The site on this thiol reductase thioredoxin from Arcobacteraceae posed a problem of mixed chemistry. Its leucines and phenylalanines lay among lysines, arginines and a glutamate, next to a strand with backbone groups open to hydrogen bonding. A nanobody had to cover the greasy parts while accommodating the charges between them.

Target sequence: MIEINKKEEILEILKTSKAVMLYFGATNCGVCQVLKPKIEDEISKKFSQIKQYYINSNQNLDIASFFNIFSSPTILVFFEGKEFKRYGRNISLDIFNSEIKRLYEMVF

Starting nanobody: EVQLVESGGGLVQPGGSLRLSCAASGFISSVNSYGWFRQAPGQEREFVALIIAATDDTDYEDSAKGRFTISRDNAKNTVYLQMNSLKPEDTGVYFCAAHVRSLELPEATTYWGQGTQVTVSS

Co-folded model of the target and the binder:
Amino acid sequence: MIEINKKEEILEILKTSKAVMLYFGATNCGVCQVLKPKIEDEISKKFSQIKQYYINSNQNLDIASFFNIFSSPTILVFFEGKEFKRYGRNISLDIFNSEIKRLYEMVF
Amino acid sequence: EVQLVESGGGLVQPGGSLRLSCAASGFISSVNSYGWFRQAPGQEREFVALIIAATDDTDYEDSAKGRFTISRDNAKNTVYLQMNSLKPEDTGVYFCAAHVRSLELPEATTYWGQGTQVTVSS
Repeated sequence: MIEINKKEEILEILKTSKAVMLYFGATNCGVCQVLKPKIEDEISKKFSQIKQYYINSNQNLDIASFFNIFSSPTILVFFEGKEFKRYGRNISLDIFNSEIKRLYEMVF
Repeated sequence: EVQLVESGGGLVQPGGSLRLSCAASGFISSVNSYGWFRQAPGQEREFVALIIAATDDTDYEDSAKGRFTISRDNAKNTVYLQMNSLKPEDTGVYFCAAHVRSLELPEATTYWGQGTQVTVSS
């Protein structure tokens, strides 16, 4: 995942990309550290046309507020600039895969 | 320019149920998501539940999972929060929110209702 720290860059990516995932983590978040590589691997292997980005919510409160991030981790999935899915810490990788696959196949 | 009016609060015993309603009006076509938040006396407003306007996908704070359900009736422009298995710690003022953001503007806007009181006590 590429780390982003500027809201304007995220907005431009969302305007110009067909599919984007934003992973919101936090400093000293053990669940975020364990989940991040699992999600990164799933997207890279199965949904490689989804661009994936990491945001540290503690260091980017303006970005977190803009996207209504209330807990960590929170994963947002956008297709054509619209938020379609939002996942929290209790994510099921099987459910994540099946839901993303349906949306991915509609666009790609 | 979104107006939100909550209703359905009240006094209920532990283990009881309530359904909150939030009637939305104004420029609601721009709303990205709706949410429910609660505020106990002397505390900050806390996230409870959120529903994505495009897909009706939902998110919940941990203690609400399995007990609360956020939903919408698009024909009535109304957002609901079904609260089951209520606990004393659920006591507070519940606010409906509408979250508006645009990729063309650097700032998002949140519109709030007036709140409705929920009291859970024996």

Structures and outcomes alike were computed, with nothing measured in a lab. Residues are numbered sequentially along each chain, without an antibody numbering scheme, and all mutations were in the binder.

At the start, the binder's CDR2 lay along target strand residues E83 to R86, while framework residues F37 and F47 rested on target F70. CDR3 covered the target helices bearing K7, L14, K15, F66 and F67. Each round began from the best design so far, called the parent sequence.

## Round 1: positions 52 and 101

Edited by I52->V/R101->I, the binder was predicted to bind the target more strongly. In CDR3, R101 had lain against target F66 and F67 and formed a salt bridge with E83, but its charge sat near the target's R86. Isoleucine kept the F66 contact, and relief from repulsion may have outweighed the lost bridge. In CDR2, valine still touched target E83.

Binder S33 and H99 also gained hydrogen bonds to target N68 and the F66 backbone, respectively, and binder L50 reached target F70. Neither mutation could be credited alone, and both entered the parent sequence.

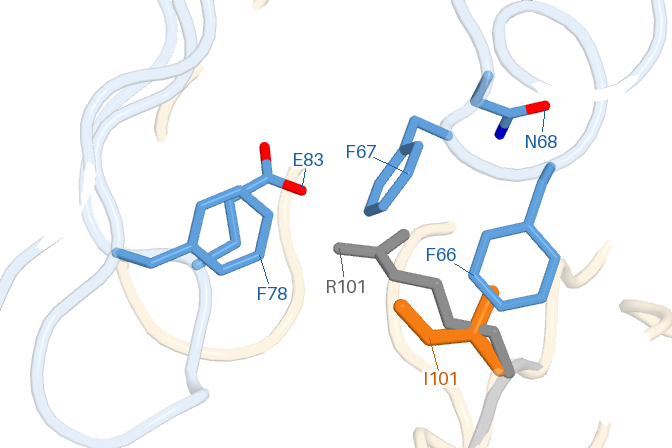
R101->I is shown with the old side chain gray, the new one orange, and target F66, F67, N68, F78 and E83 blue. In every panel, a dashed line is a polar contact in that particular model; only those that persist from model to model count as bonds in the text.

## Round 2: positions 59 and 102

The D59->G/S102->G variant's computed affinity seemed far lower than the parent sequence's. D59 had only grazed target S71 and R86, and S102 target F66. The variant could not be placed reliably on the target. Such light contacts hardly explained the loss, though two glycines may have made the binding loops too flexible.

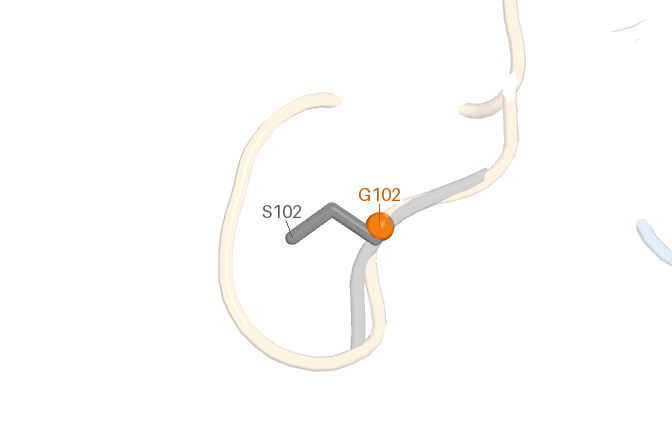
S102->G is shown laid onto the earlier design's pose, with no target residue close enough to draw.

## Round 3: positions 57 and 105

As modelled, the D57->F/L105->N variant looked likely to bind less tightly than the parent sequence. D57 had paired with target K85 and hydrogen-bonded to the R86 backbone. Phenylalanine could do neither, and lay across target R86, Y87 and G88. Despite some new contacts elsewhere, binder T55 also lost its bond to the target F84 backbone, suggesting a disturbed fit along the strand. Position 105 gave up only faint contact with target L11 and F66.

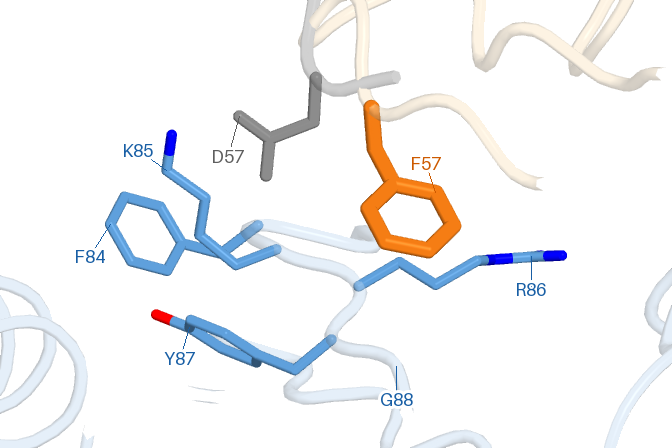
D57->F is shown beside target F84, K85, R86, Y87 and G88.

## Round 4: positions 32 and 108

N32->T/A108->P left the binder's predicted hold far looser than the parent sequence's. N32 in CDR1 had brushed target E83, and A108 in CDR3 had sat against target F66. No dependable binding mode emerged for the variant. Proline may have bent CDR3 away from that ring, although the threonine could have contributed.

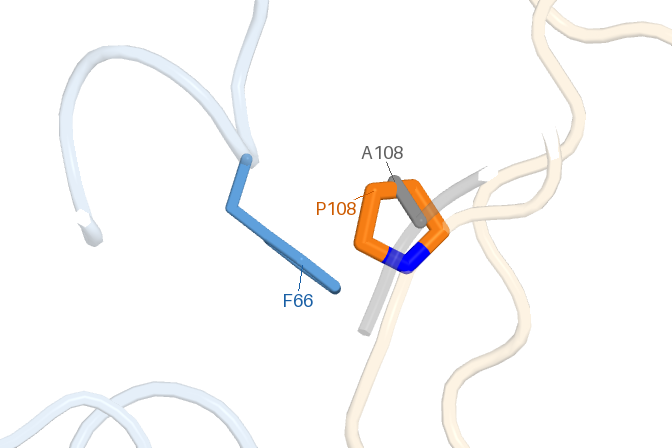
A108->P is shown with target F66.

## Round 5: positions 54 and 107

Here A54->Q/E107->F sharply lowered predicted binding. A54 had lightly touched target E83, while E107 had formed a salt bridge with target K7. Both replacements added bulk, and phenylalanine removed the negative charge. The variant's placement was too uncertain to show which change mattered.

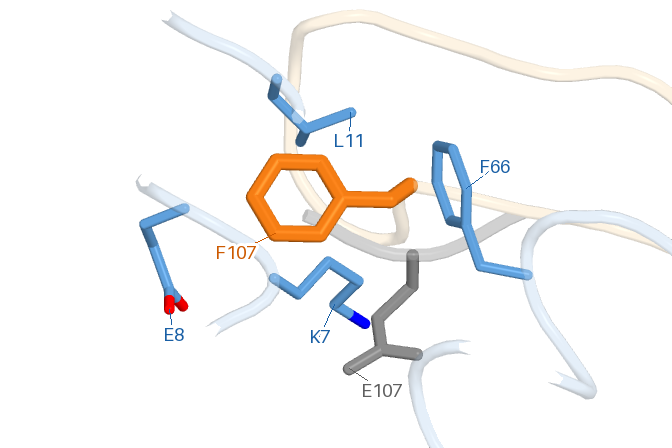
E107->F is shown laid onto the earlier design's pose, near target K7, E8, L11 and F66.

## Round 6: positions 59 and 103

With D59->Y/L103->D, the binder was expected to bind much less strongly than the parent sequence. L103 had nestled against target L14, K15 and G81, where a short, charged aspartate would probably pay heavily for shedding water. Tyrosine meanwhile added a large ring near target S71 and R86. No trustworthy complex was obtained, and either mutation could have been responsible.

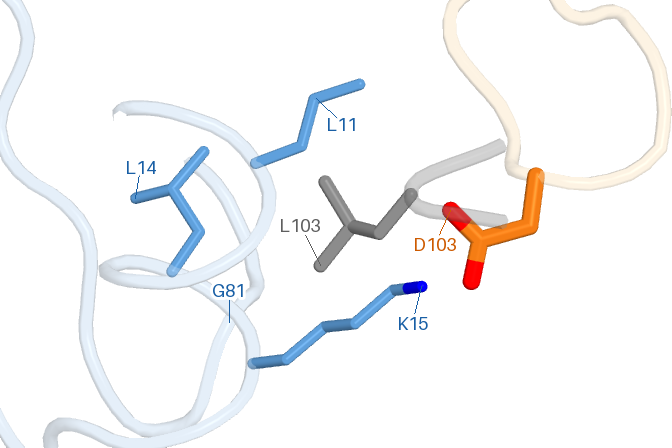
L103->D is shown with target L11, L14, K15 and G81.

## Round 7: positions 55 and 106

The T55->S/P106->G variant's predicted affinity appeared higher than the parent sequence's. Serine retained the hydrogen bond to the target F84 backbone, with less packing on that residue, and binder A54 gained contact with it. Glycine preserved the backbone hydrogen bond to target K7.

Binder E104 and E107 lost their salt bridges to target K15 and K7, so those pairs seemed dispensable. The smaller residues may have let the loops settle better, though the contacts gave no clear cause. Both mutations were carried forward.

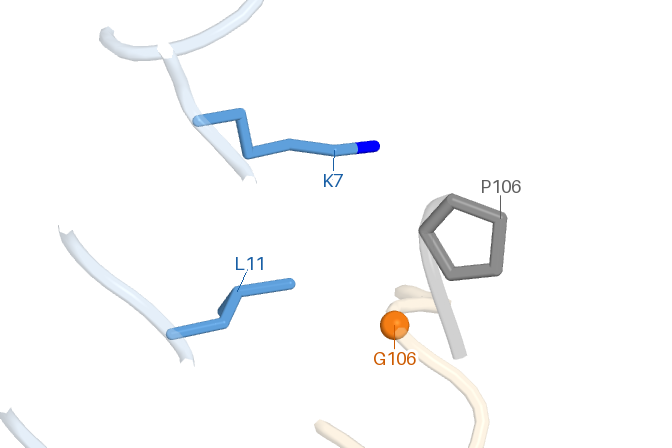
P106->G is shown with target K7 and L11.

## Round 8: positions 101 and 106

By prediction, the I101->E/G106->L variant stood to bind far less tightly than the parent sequence. Glutamate touched target F66 and F67 but brought its negative charge close to target E83. Like the original arginine, it met a like charge, which suggested that this position suited a neutral side chain. L106 reached target L11, but the backbone bond to target K7 disappeared, offering a second possible cause.

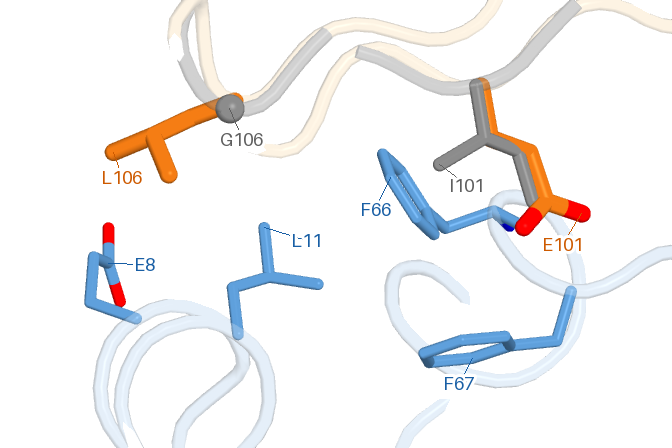
I101->E/G106->L is shown with target E8, L11, F66 and F67.

## Round 9: positions 107 and 108

E107->L/A108->I left the modelled grip much looser than the parent sequence's. Position 107 still only skimmed target F66, and position 108 still pressed on it. However, binder H99 lost its hydrogen bond to that residue's backbone. The branched isoleucine may have propped CDR3 away from a surface that alanine let it approach.

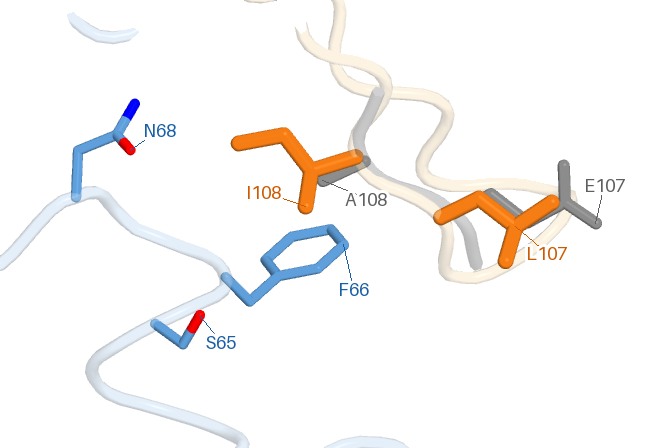
E107->L/A108->I is shown with target S65, F66 and N68.

## Round 10: positions 57 and 100

Here D57->S/V100->I raised predicted binding, and both mutations joined the parent sequence. Serine gave up the salt bridge to target K85, yet still lay against it and kept the hydrogen bond to the target R86 backbone. A neutral hydroxyl may have made that bond at a lower desolvation cost than aspartate. Position 100 had no lasting target contact before or after, so any contribution was presumably indirect.

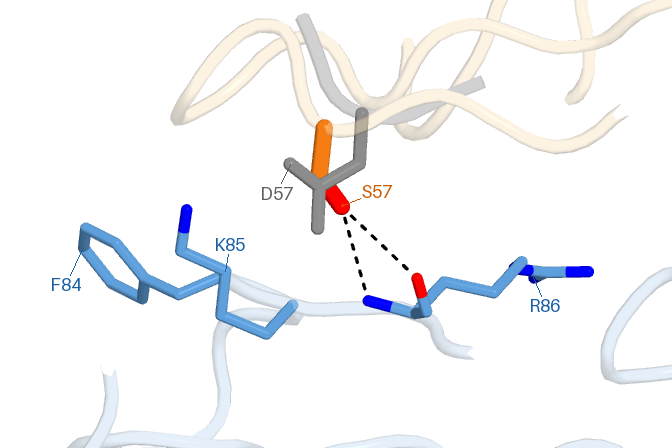
D57->S is shown with target F84, K85 and R86.

## Round 11: positions 32 and 108

Once edited by N32->H/A108->L, the binder was predicted to bind far less strongly than the parent sequence. Histidine kept the hydrogen bond that N32 by then made to target E83, and added packing there. Leucine stayed on target F66. Elsewhere, binder L50 lost contact with target N68, and binder A54 with target K82 and F84. Extra bulk at either mutated position may have tilted CDR2 away.

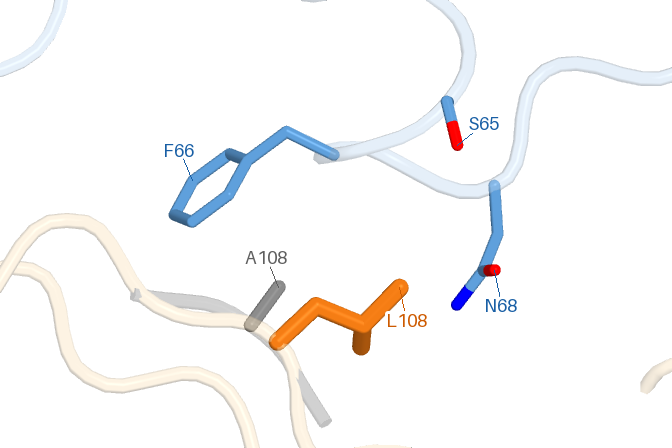
A108->L is shown with target S65, F66 and N68.

## Round 12: positions 103 and 105

The L103->I/L105->E variant's computed affinity seemed about the same as that of the parent sequence, which was retained. Isoleucine held on to target L14 and K15 and exchanged G81 for L11, suggesting that this patch accepted either aliphatic shape. Position 105 made no persistent target contact as leucine or glutamate, which probably explained its tolerance of charge.

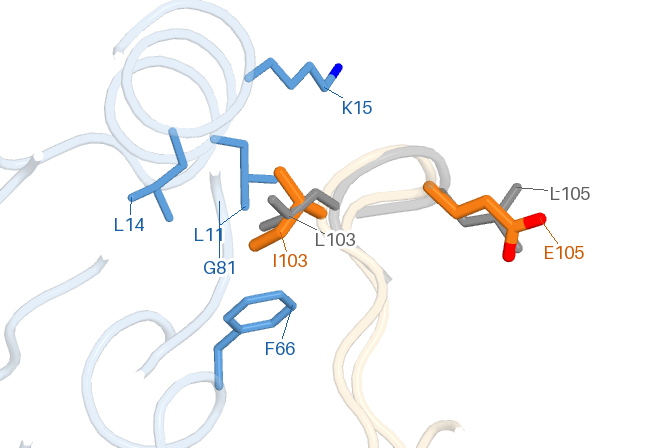
L103->I/L105->E is shown with target L11, L14, K15, F66 and G81.

## Round 13: positions 103 and 106

As computed, the L103->I/G106->F variant looked likely to bind less tightly than the parent sequence. Isoleucine covered target L11, L14, K15 and G81 and had been tolerated in round 12, so suspicion fell on position 106. Phenylalanine there lay on target E8 and L11 but, like leucine earlier, forfeited the backbone bond to target K7. The added packing apparently did not compensate.

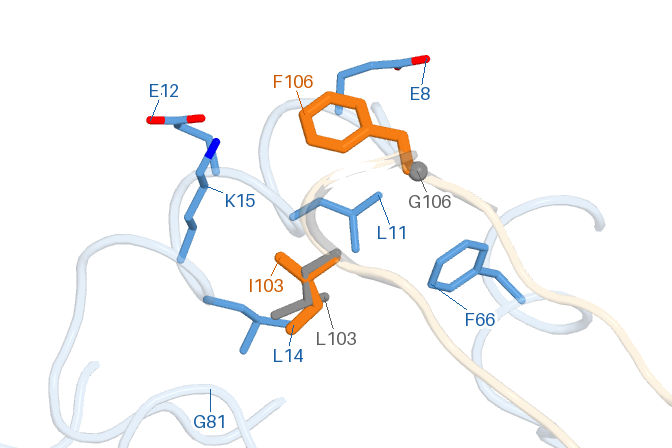
L103->I/G106->F is shown with target residues including E8, L11, L14, K15 and G81.

## Round 14: positions 54 and 57

A54->V/S57->D left the predicted hold looser than the parent sequence's. Aspartate restored the salt bridge with target K85 and kept the bond to the R86 backbone. Valine retained alanine's contact with target F84 but lost K82. The result fitted round 10 in suggesting that the bridge brought no net benefit, though valine could have caused the decline.

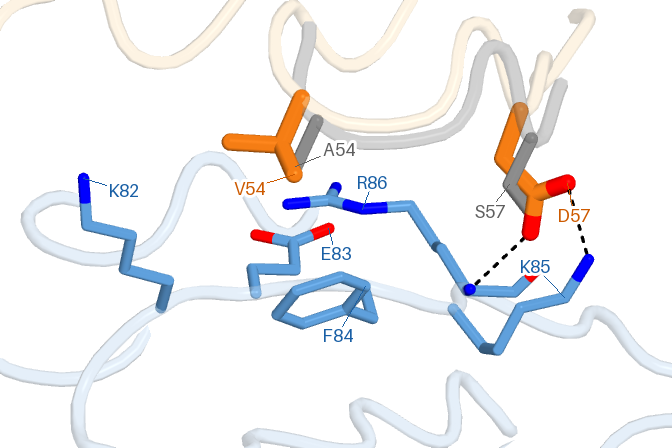
A54->V/S57->D is shown with target K82, E83, F84, K85 and R86.

## Round 15: positions 57 and 59

Here S57->R/D59->L kept predicted binding roughly steady, and the parent sequence stayed unchanged. Arginine lost serine's bond to the target R86 backbone, but stretched along target K85 and Y87 to a salt bridge with target E99. Leucine leaned on target R86 as aspartate had, while binder L50 lost contact with target N68. Gains and losses may have cancelled.

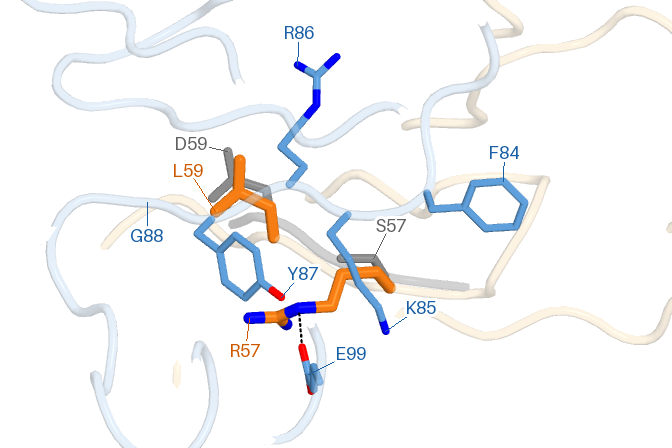
S57->R/D59->L is shown with target residues including K85, R86, Y87 and E99.

## Round 16: positions 99 and 108

With H99->T/A108->L, the binder was expected to bind much less strongly than the parent sequence. H99 had bonded to the target F66 backbone and rested on N68, whereas threonine made only a hydrogen bond to target N68. Leucine again touched target F66. Every replacement of A108 had now accompanied a large loss, pointing to limited room there, although none was tested alone.

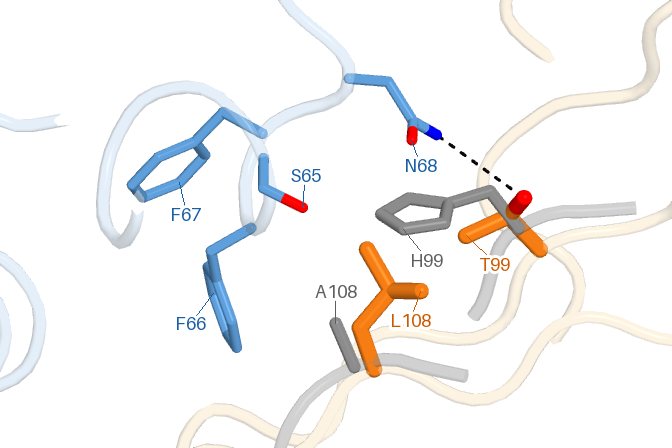
H99->T/A108->L is shown with target S65, F66, F67 and N68.

## What the predictions favored

The best design came from round 10 and carried I52->V/T55->S/D57->S/V100->I/R101->I/P106->G. It was predicted to bind far better than the starting nanobody, with a confidently modelled interface.

Final sequence: EVQLVESGGGLVQPGGSLRLSCAASGFISSVNSYGWFRQAPGQEREFVALIVAASDSTDYEDSAKGRFTISRDNAKNTVYLQMNSLKPEDTGVYFCAAHIISLELGEATTYWGQGTQVTVSS

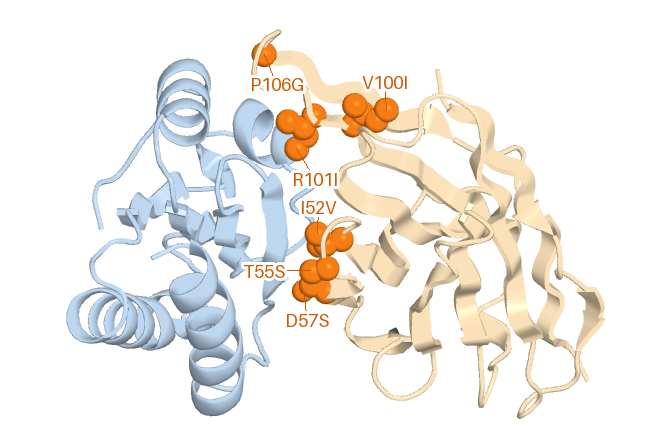
The whole final complex is shown with the target pale blue, the binder pale orange, and side chains that differ from the start as orange spheres.

Along the target strand, the predictions favored a compact CDR2. Binder V52 and A54 supplied packing, while S55 and S57 hydrogen-bonded to the target backbone at F84 and R86. Arginine was tolerated at 57 alongside L59. Binder N32 bonded to target E83, and the unmutated F37, F47 and L50 together covered target F70, N68 and R86.

In CDR3, the predictions favored H99 bonded to the target F66 backbone, a neutral hydrophobic residue at 101 against target F66 and F67, and leucine or isoleucine at 103 against target L14 and K15. They also preferred glycine at 106, with its backbone bond to target K7, and alanine at 108 against target F66.

Because mutations came in pairs, each preference remained an inference. The predictions argued against charge at binder positions 101 and 103, bulk at 54, 106 and 108, phenylalanine at 57, and paired glycines at 59 and 102. Overall, they favored close packing and hydrogen bonds involving the backbone over salt bridges to the target's lysines.